# Reading the interface between a nanobody and a UPF0033 domain-containing protein

Target sequence: MATQILDCIGLKCPQPSLKVTILAAKMKPGDVLEVVADCATFEKDIREWCGRAKKTLLWVREEGAKTKRIQIKF

Starting nanobody (VHH) sequence: EVQLLESGGGEVQPGGSLRLSCAASGFTVSDYSMHWYRQAPGKQREWVSTIYRNGVTHYAESVKGRFTISRDNAKNTLYLQMSSLRAEDTAVYYCARRDHYHHYLDVWGQGTLVTVKP

Structure prediction before any mutation:
Amino acid sequence: MATQILDCIGLKCPQPSLKVTILAAKMKPGDVLEVVADCATFEKDIREWCGRAKKTLLWVREEGAKTKRIQIKF
Amino acid sequence: EVQLLESGGGEVQPGGSLRLSCAASGFTVSDYSMHWYRQAPGKQREWVSTIYRNGVTHYAESVKGRFTISRDNAKNTLYLQMSSLRAEDTAVYYCARRDHYHHYLDVWGQGTLVTVKP
């Protein structure tokens, strides 16, 4: 199991979910992807991505007024 | 070759201080967003602090006010100044670089152990 980290602070939505899509092609079953971003629809976009990709959203944490950190299990 | 090498870990009593260093080679530290992560025994690696290219810093709530991230461009080194250390800060500390283009953390150091003894 490996953890990959995407730091999407400063990117406009839906750019974080696009970067998740690109990195997902290199992820193996059991890997964890951690993504952090501060755009308004970030959490919604990732939840929708997880539904489409059939991946488990492990948790969402708030890290300030606009910043959220999300882990996804592949 | 691009490398990161952490140092400065050790044993310290609660309330003590340590400064961790992360020496970079093959790239200029100030050109990248740089991060500290830590991993306690039996736990997932967790984010500690970030310094972005423009110098803006962010901290995990658990370390805010106690830890300071900084960099020294002349020495091409990232630092983590830790103070008011607690038992829960015991972990292996890793530094990492964020890739410009894809935004994933693409280079990691080997880690340095910090032990806060009761």

The target was a UPF0033 domain-containing protein, or possibly one domain of it. The site followed a target strand from Q4 to D7 into a loop bearing C8, I9 and L11. It also took in helical residues K19, I22 and L23, and further strand residues including E34, E63 and R69.

The starting binder paired the backbone of its third binding loop, CDR3, with target I5 and D7, while its other loops and framework added side-chain contacts. Numbering is sequential along each chain and follows no antibody scheme.

All structures and binding outcomes here were computed, and none was measured. Each candidate made one swap in the baseline, the best design up to that point.

## R98K

Binder R98, in CDR3, lay against target D7, forming a salt bridge with its side chain and a hydrogen bond with its backbone. The R98K swap decreased predicted affinity for the target.

Lysine kept the packing and hydrogen bond but lost the salt bridge, and binder H103 also lost a hydrogen bond to target D7. Positive charge alone was apparently not enough, perhaps because arginine's broad, flat tip reached both parts of the aspartate more easily.

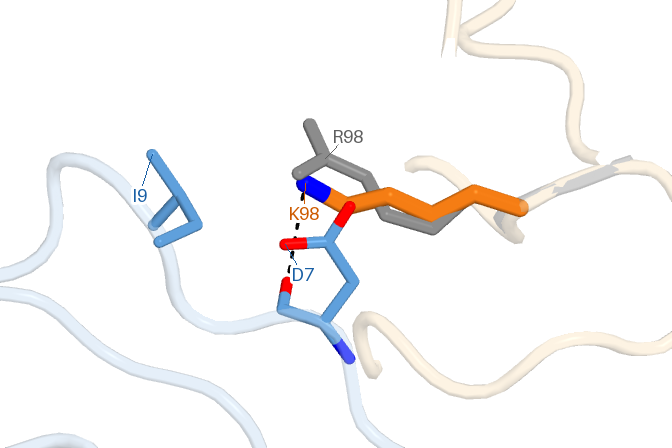
R98K beside target D7 and I9, with the old side chain in gray, the new one in orange and target residues in blue. Here and below, any dashes link polar atoms that lie close in one sampled model; some don't hold up in repeat predictions, and the text doesn't count them.

## R98T

The next candidate replaced the same arginine, still bridged to target D7, with the shorter, neutral threonine. In this mutant, modelled binding was diminished.

Threonine touched and hydrogen-bonded to D7 but could not form a salt bridge. Binder Y52 also let go of D7, and binder Y101 lost its backbone hydrogen bond to target K19, so the cost probably extended beyond the swapped position.

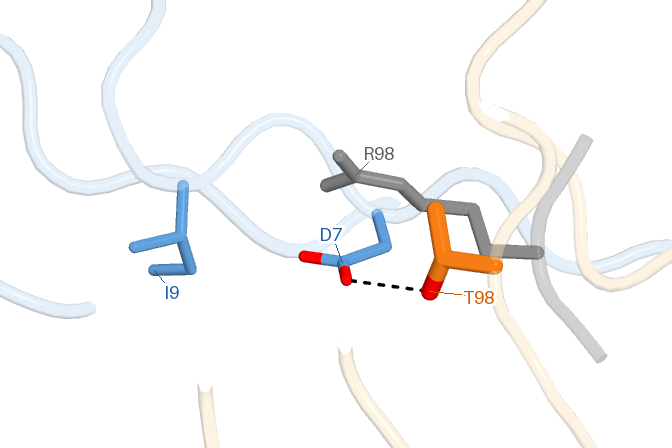
R98T with target D7 and I9.

## R98S

Serine, smaller still, was then tried in place of the arginine that held target D7. The calculations suggested that R98S left affinity far lower.

The binder could not be placed reliably on the target, so there were no new contacts to interpret. Losing both reach and charge was a plausible cause. The starting design remained the baseline.

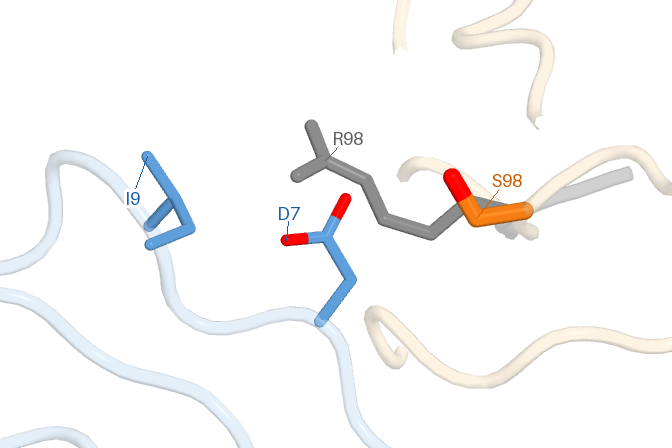
R98S shown with target D7 and I9.

## H103Y

Binder H103, in CDR3, paired backbone to backbone with target D7, made a further hydrogen bond to that backbone, and rested on target L11 and K19. Against the baseline, H103Y was predicted to make a better binder, and it was carried forward.

Tyrosine kept the pairing and the L11 and K19 contacts, trading the extra hydrogen bond for packing against D7. Elsewhere, binder Y104 gained contact with target L6, and binder Y37 lost its hydrogen bond to target E34. The larger ring may have filled this surface more fully.

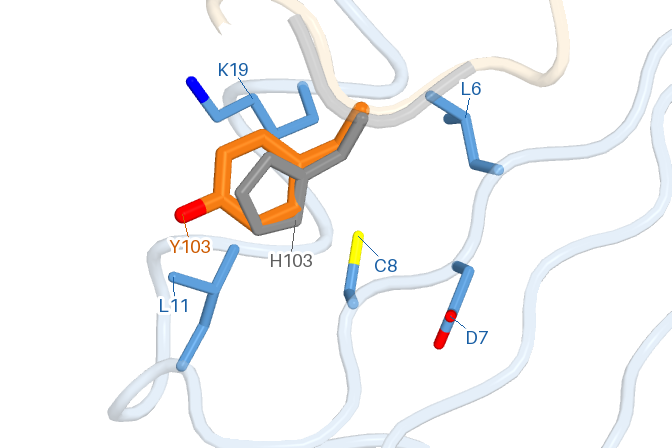
H103Y among target L6, D7, C8, L11 and K19.

## Y104H

Next door, binder Y104 leaned on target L6 and L23. With histidine in its place, the candidate outperformed the baseline in the predictions, making H103Y/Y104H the new baseline.

Histidine stayed against L23 while touching and hydrogen-bonding to target Q4, and binder Y103 gained contact with target C8. A compact polar ring probably suited this boundary between leucines and a glutamine.

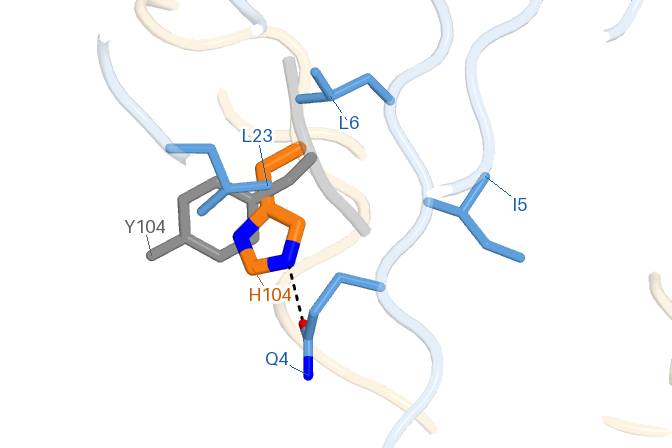
Y104H near target Q4, I5, L6 and L23.

## Y103W

Binder Y103 now contacted target D7, C8, L11 and K19, with its backbone still paired to D7. This candidate enlarged it to tryptophan. In short, the predicted result was far worse.

Tryptophan preserved the pairing and most of the packing, though not that against D7. Hydrogen bonds from binder Y101 to target K19 and from binder H104 to target Q4 disappeared, suggesting that the bulky double ring disturbed its neighbours.

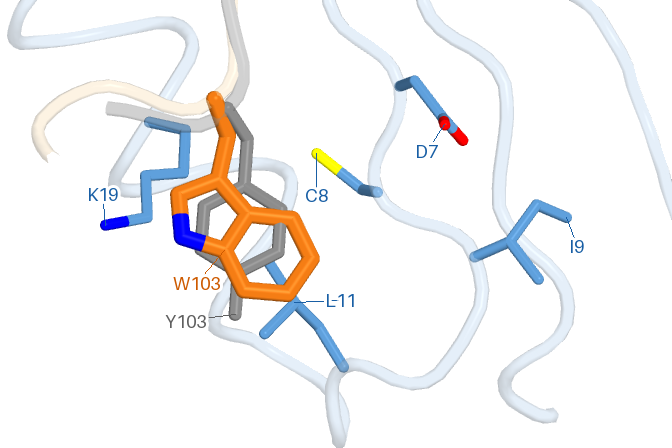
Y103W among target D7, C8, I9, L11 and K19.

## H58R

Binder H58, in CDR2, had no consistent contact with the target. Swapping it for arginine increased computed affinity, and the baseline became H58R/H103Y/Y104H.

Arginine reached target I9 and formed a salt bridge with target E63. It also came close to the like charge of target R69, but the new contacts apparently outweighed any repulsion. A longer side chain had brought an idle position into the interface.

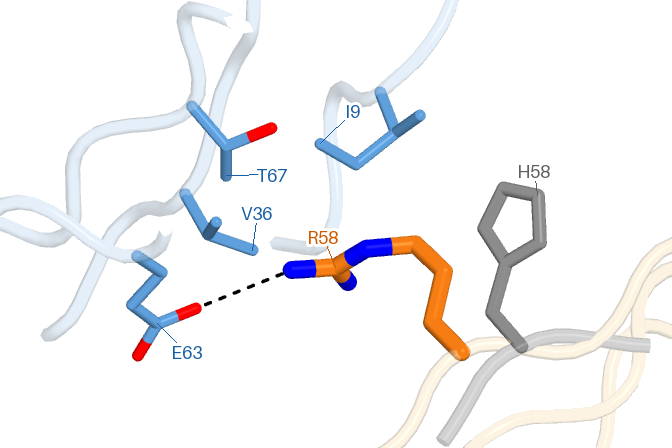
H58R with target I9, V36, E63 and T67.

## L105V

Binder L105, in CDR3, met target I5 through both side-chain packing and a hydrogen bond between backbones. In the valine mutant, predicted binding was greatly diminished.

Valine retained both interactions, so its own contacts did not explain the drop. Elsewhere, binder R98 lost its salt bridge to target D7, binder Y103 left target C8, and binder H104 lost its hydrogen bond to target Q4. Valine is shorter and branches nearer the backbone, which may have shifted the loop.

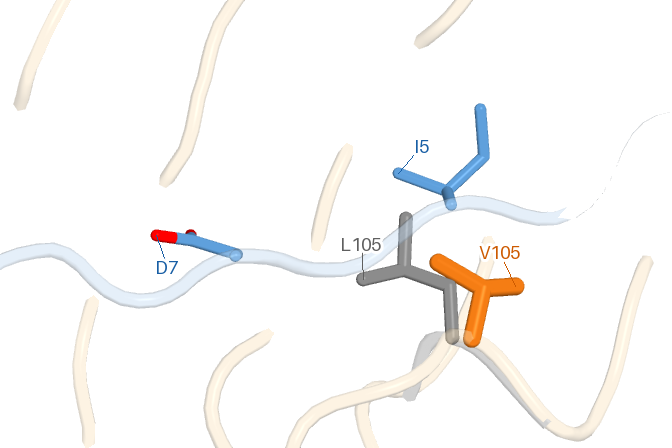
L105V beside target I5 and D7.

## Y52M

Binder Y52, in CDR2, hydrogen-bonded to target D7 and lay against both D7 and I9. Y52M seemed to leave expected affinity about where it was, and the baseline kept tyrosine.

Methionine only grazed I9. Binder W47 also came away from target E63 and R69, and binder R58 lost its salt bridge. The contacts did not explain why these losses were tolerated.

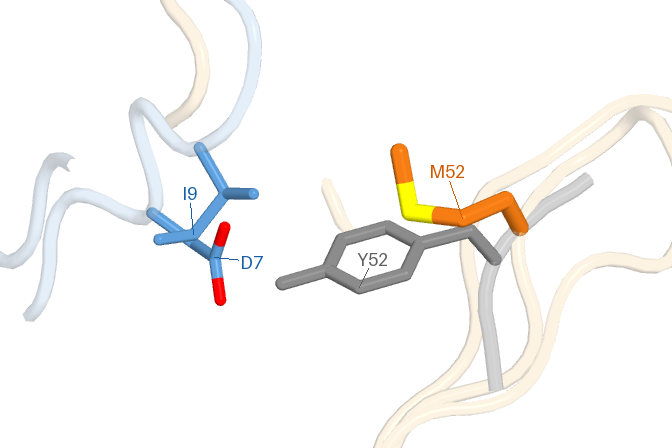
Y52M beside target D7 and I9.

## H104S

In the current baseline, binder H104 hydrogen-bonded to target Q4 and sat against target L6 and L23. Replacing it with serine was predicted to give a poorer binder.

Serine merely brushed target I5 and L6. Binder Y37 regained its hydrogen bond to target E34, but binder R98 lost its salt bridge to target D7. Although polar, serine was probably too short to span the glutamine and the leucines as histidine had.

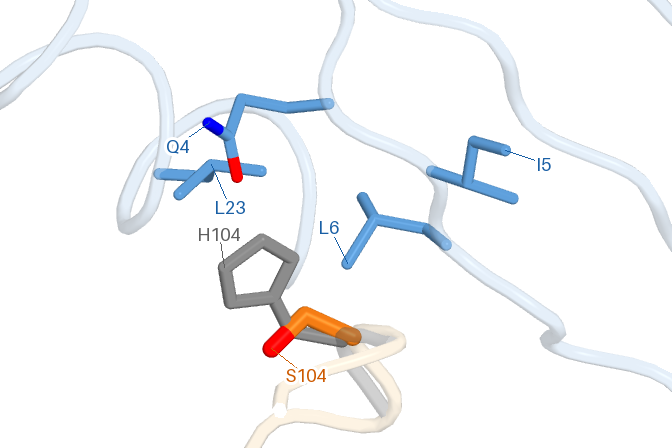
H104S near target Q4, I5, L6 and L23.

## H102Q

Binder H102, in CDR3, made only glancing contact with target L6, K19 and I22. When glutamine was assessed there, the modelled binder performed much like the baseline, and the swap was not kept.

Glutamine settled against I22, with no changes elsewhere. This contact with the helix appeared to add little.

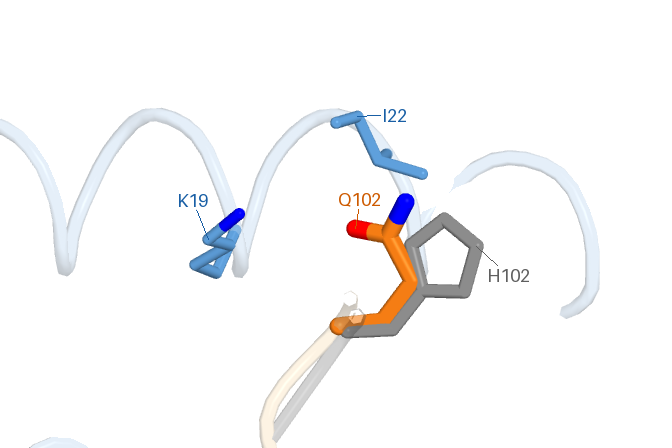
H102Q next to target K19 and I22.

## L105D

This candidate put aspartate in place of binder L105, which packed and paired with target I5. The prediction could be summed up as much worse.

No dependable bound arrangement emerged. Burying a charge against isoleucine would be costly, and the nearby target D7 could have repelled it. Together with valine, this suggested a need for both leucine's shape and its hydrophobic character.

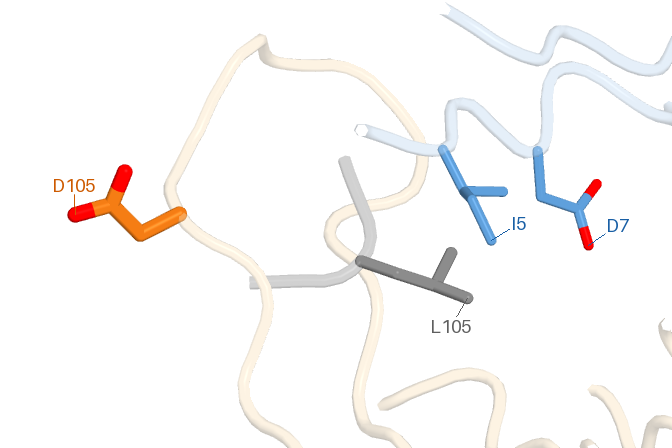
L105D laid onto the baseline's pose, with target I5 and D7.

## Y103E

Glutamate next replaced binder Y103, which covered target D7, C8, L11 and K19. The change sharply decreased predicted affinity.

Glutamate kept all those contacts and the backbone pairing, and even added a salt bridge to K19, so the contacts alone did not account for the outcome. The cost of stripping water from a carboxylate near hydrophobic L11 and acidic D7 may have exceeded the gain. A new salt bridge need not be a net benefit.

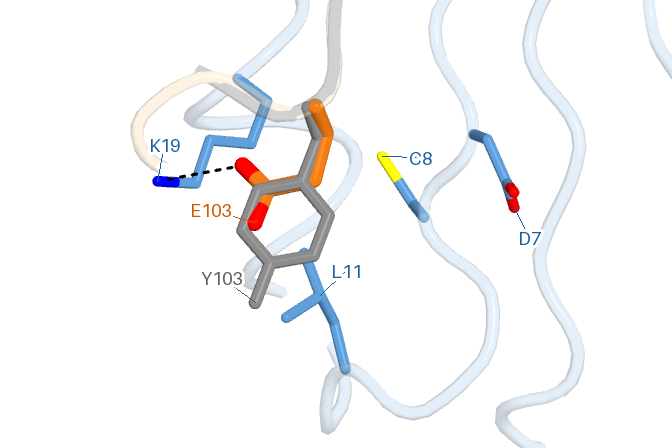
Y103E among target D7, C8, L11 and K19.

## T50K

Binder T50, in CDR2, only just reached target D7. With lysine in this position, computed binding was diminished.

Lysine formed a salt bridge with D7, and binder H35 gained a hydrogen bond to it. However, binder Y52 lost its own hydrogen bond to D7, and binder W47 lost contact with target E63 and R69. The long side chain may have crowded an aspartate that already had partners.

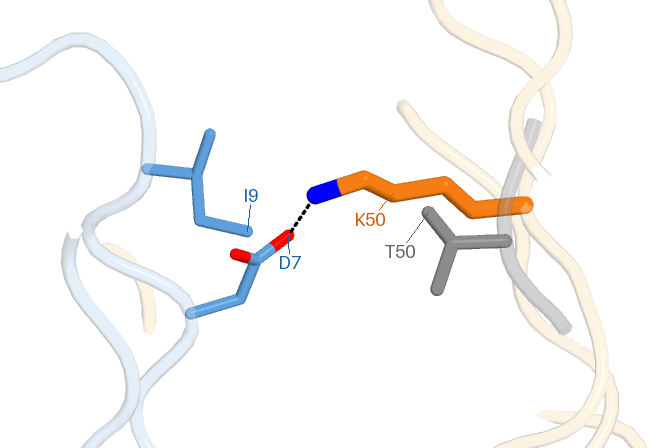
T50K beside target D7 and I9.

## R98K in H58R/H103Y/Y104H

Lysine was tried again at binder R98, which still had its packing, salt bridge and backbone-directed hydrogen bond with target D7. Here too, R98K appeared to leave predicted affinity lower.

The salt bridge again vanished, this time with no other contact changing. Seeing the same result in two backgrounds strengthened the inference that arginine's bridge mattered.

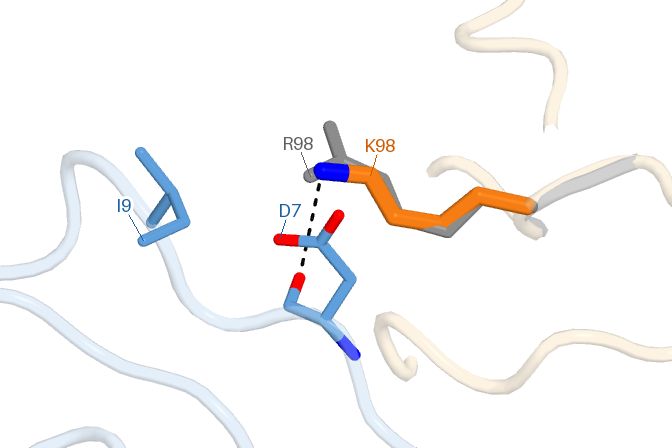
R98K in the later baseline, with target D7 and I9.

## H102I

Isoleucine brought a hydrophobic side chain to binder position 102, where histidine skimmed target L6, K19 and I22. It was predicted to leave binding essentially unchanged, and the baseline stood.

Isoleucine nestled against target K19, I22 and L23, while binder Y103 lost its contact with K19. The gain and loss may have cancelled, or packing from this position may simply have mattered little.

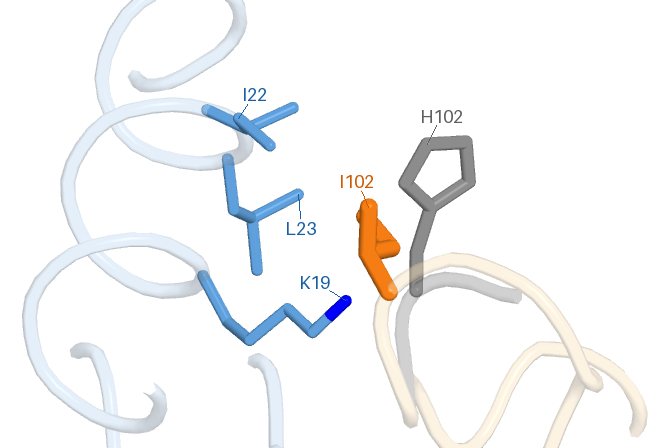
H102I next to target K19, I22 and L23.

## H102Y

Tyrosine was also assessed in place of binder H102, with its light touch on target L6, K19 and I22. In the predictions, the candidate performed about like the baseline, so histidine stayed.

Tyrosine rested on I22, as glutamine had. Polar, aliphatic and aromatic replacements had all fared alike, pointing to a tolerant position.

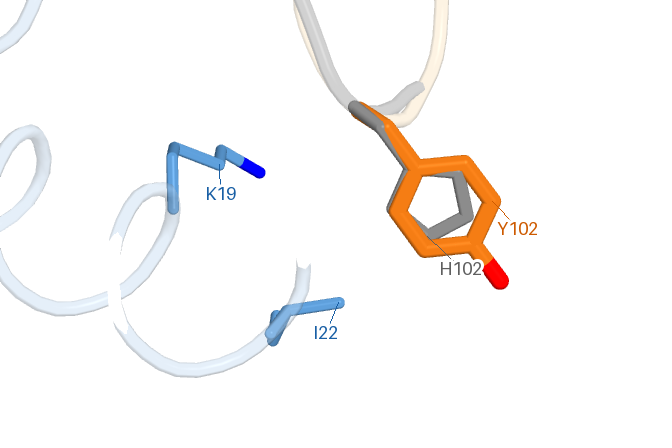
H102Y next to target K19 and I22.

## T50N

Binder T50, at the fringe of target D7, was swapped for asparagine. In a word, the predicted effect was neutral, and threonine was retained.

Asparagine likewise made only faint contact with D7, and nothing else changed. Unlike lysine, a small uncharged residue seemed to fit without upsetting its neighbours.

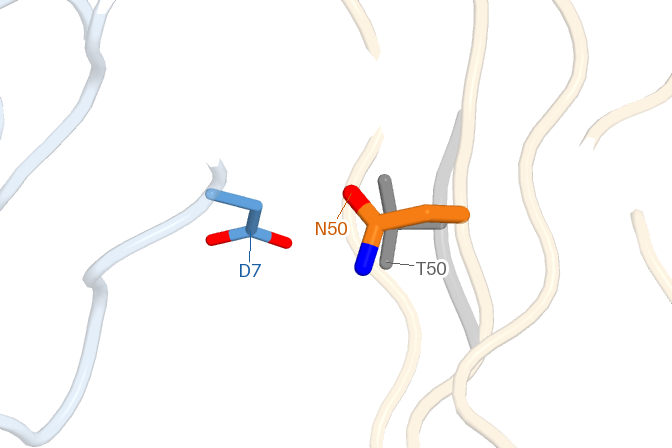
T50N beside target D7.

## H58R/H103Y/Y104H and what the target wanted

The best design of the series carried H58R/H103Y/Y104H. It was predicted to bind far better than the start, and its interface was modelled with confidence.

Final sequence: EVQLLESGGGEVQPGGSLRLSCAASGFTVSDYSMHWYRQAPGKQREWVSTIYRNGVTRYAESVKGRFTISRDNAKNTLYLQMSSLRAEDTAVYYCARRDHYHYHLDVWGQGTLVTVKP

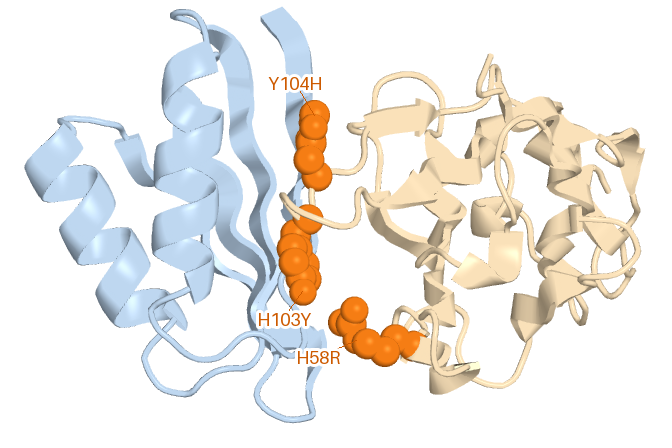
The whole final complex, with the target in pale blue, the binder in pale orange and the side chains changed by H58R/H103Y/Y104H as orange spheres.

The predictions favored a binder organized around target I5 and D7, with the backbones of binder positions 105 and 103 paired to that strand. Arginine was preferred at 98 to bridge to D7, and leucine at 105 to cover I5. Binder H35 and Y52 also met D7, while framework Y37 and W108 met I5 and W47 rested on target E63 and R69. Of these supporting residues only Y52 was varied, and it tolerated methionine.

Around that core, the predictions favored tyrosine at binder 103 against target C8, L11 and K19, a compact polar ring at 104 between target Q4 and the leucines, and a long positive side chain at 58 reaching target I9 and E63. Binder position 102 accepted varied chemistry, and 50 accepted either small polar residue.

They disfavored replacing binder R98 even with lysine, putting extra bulk or negative charge at 103, shrinking 104 to serine, using valine or aspartate at 105, and adding lysine at 50. Across the series, a new contact was a poor guide to predicted binding unless its chemical surroundings and its effect on neighbouring contacts were weighed too.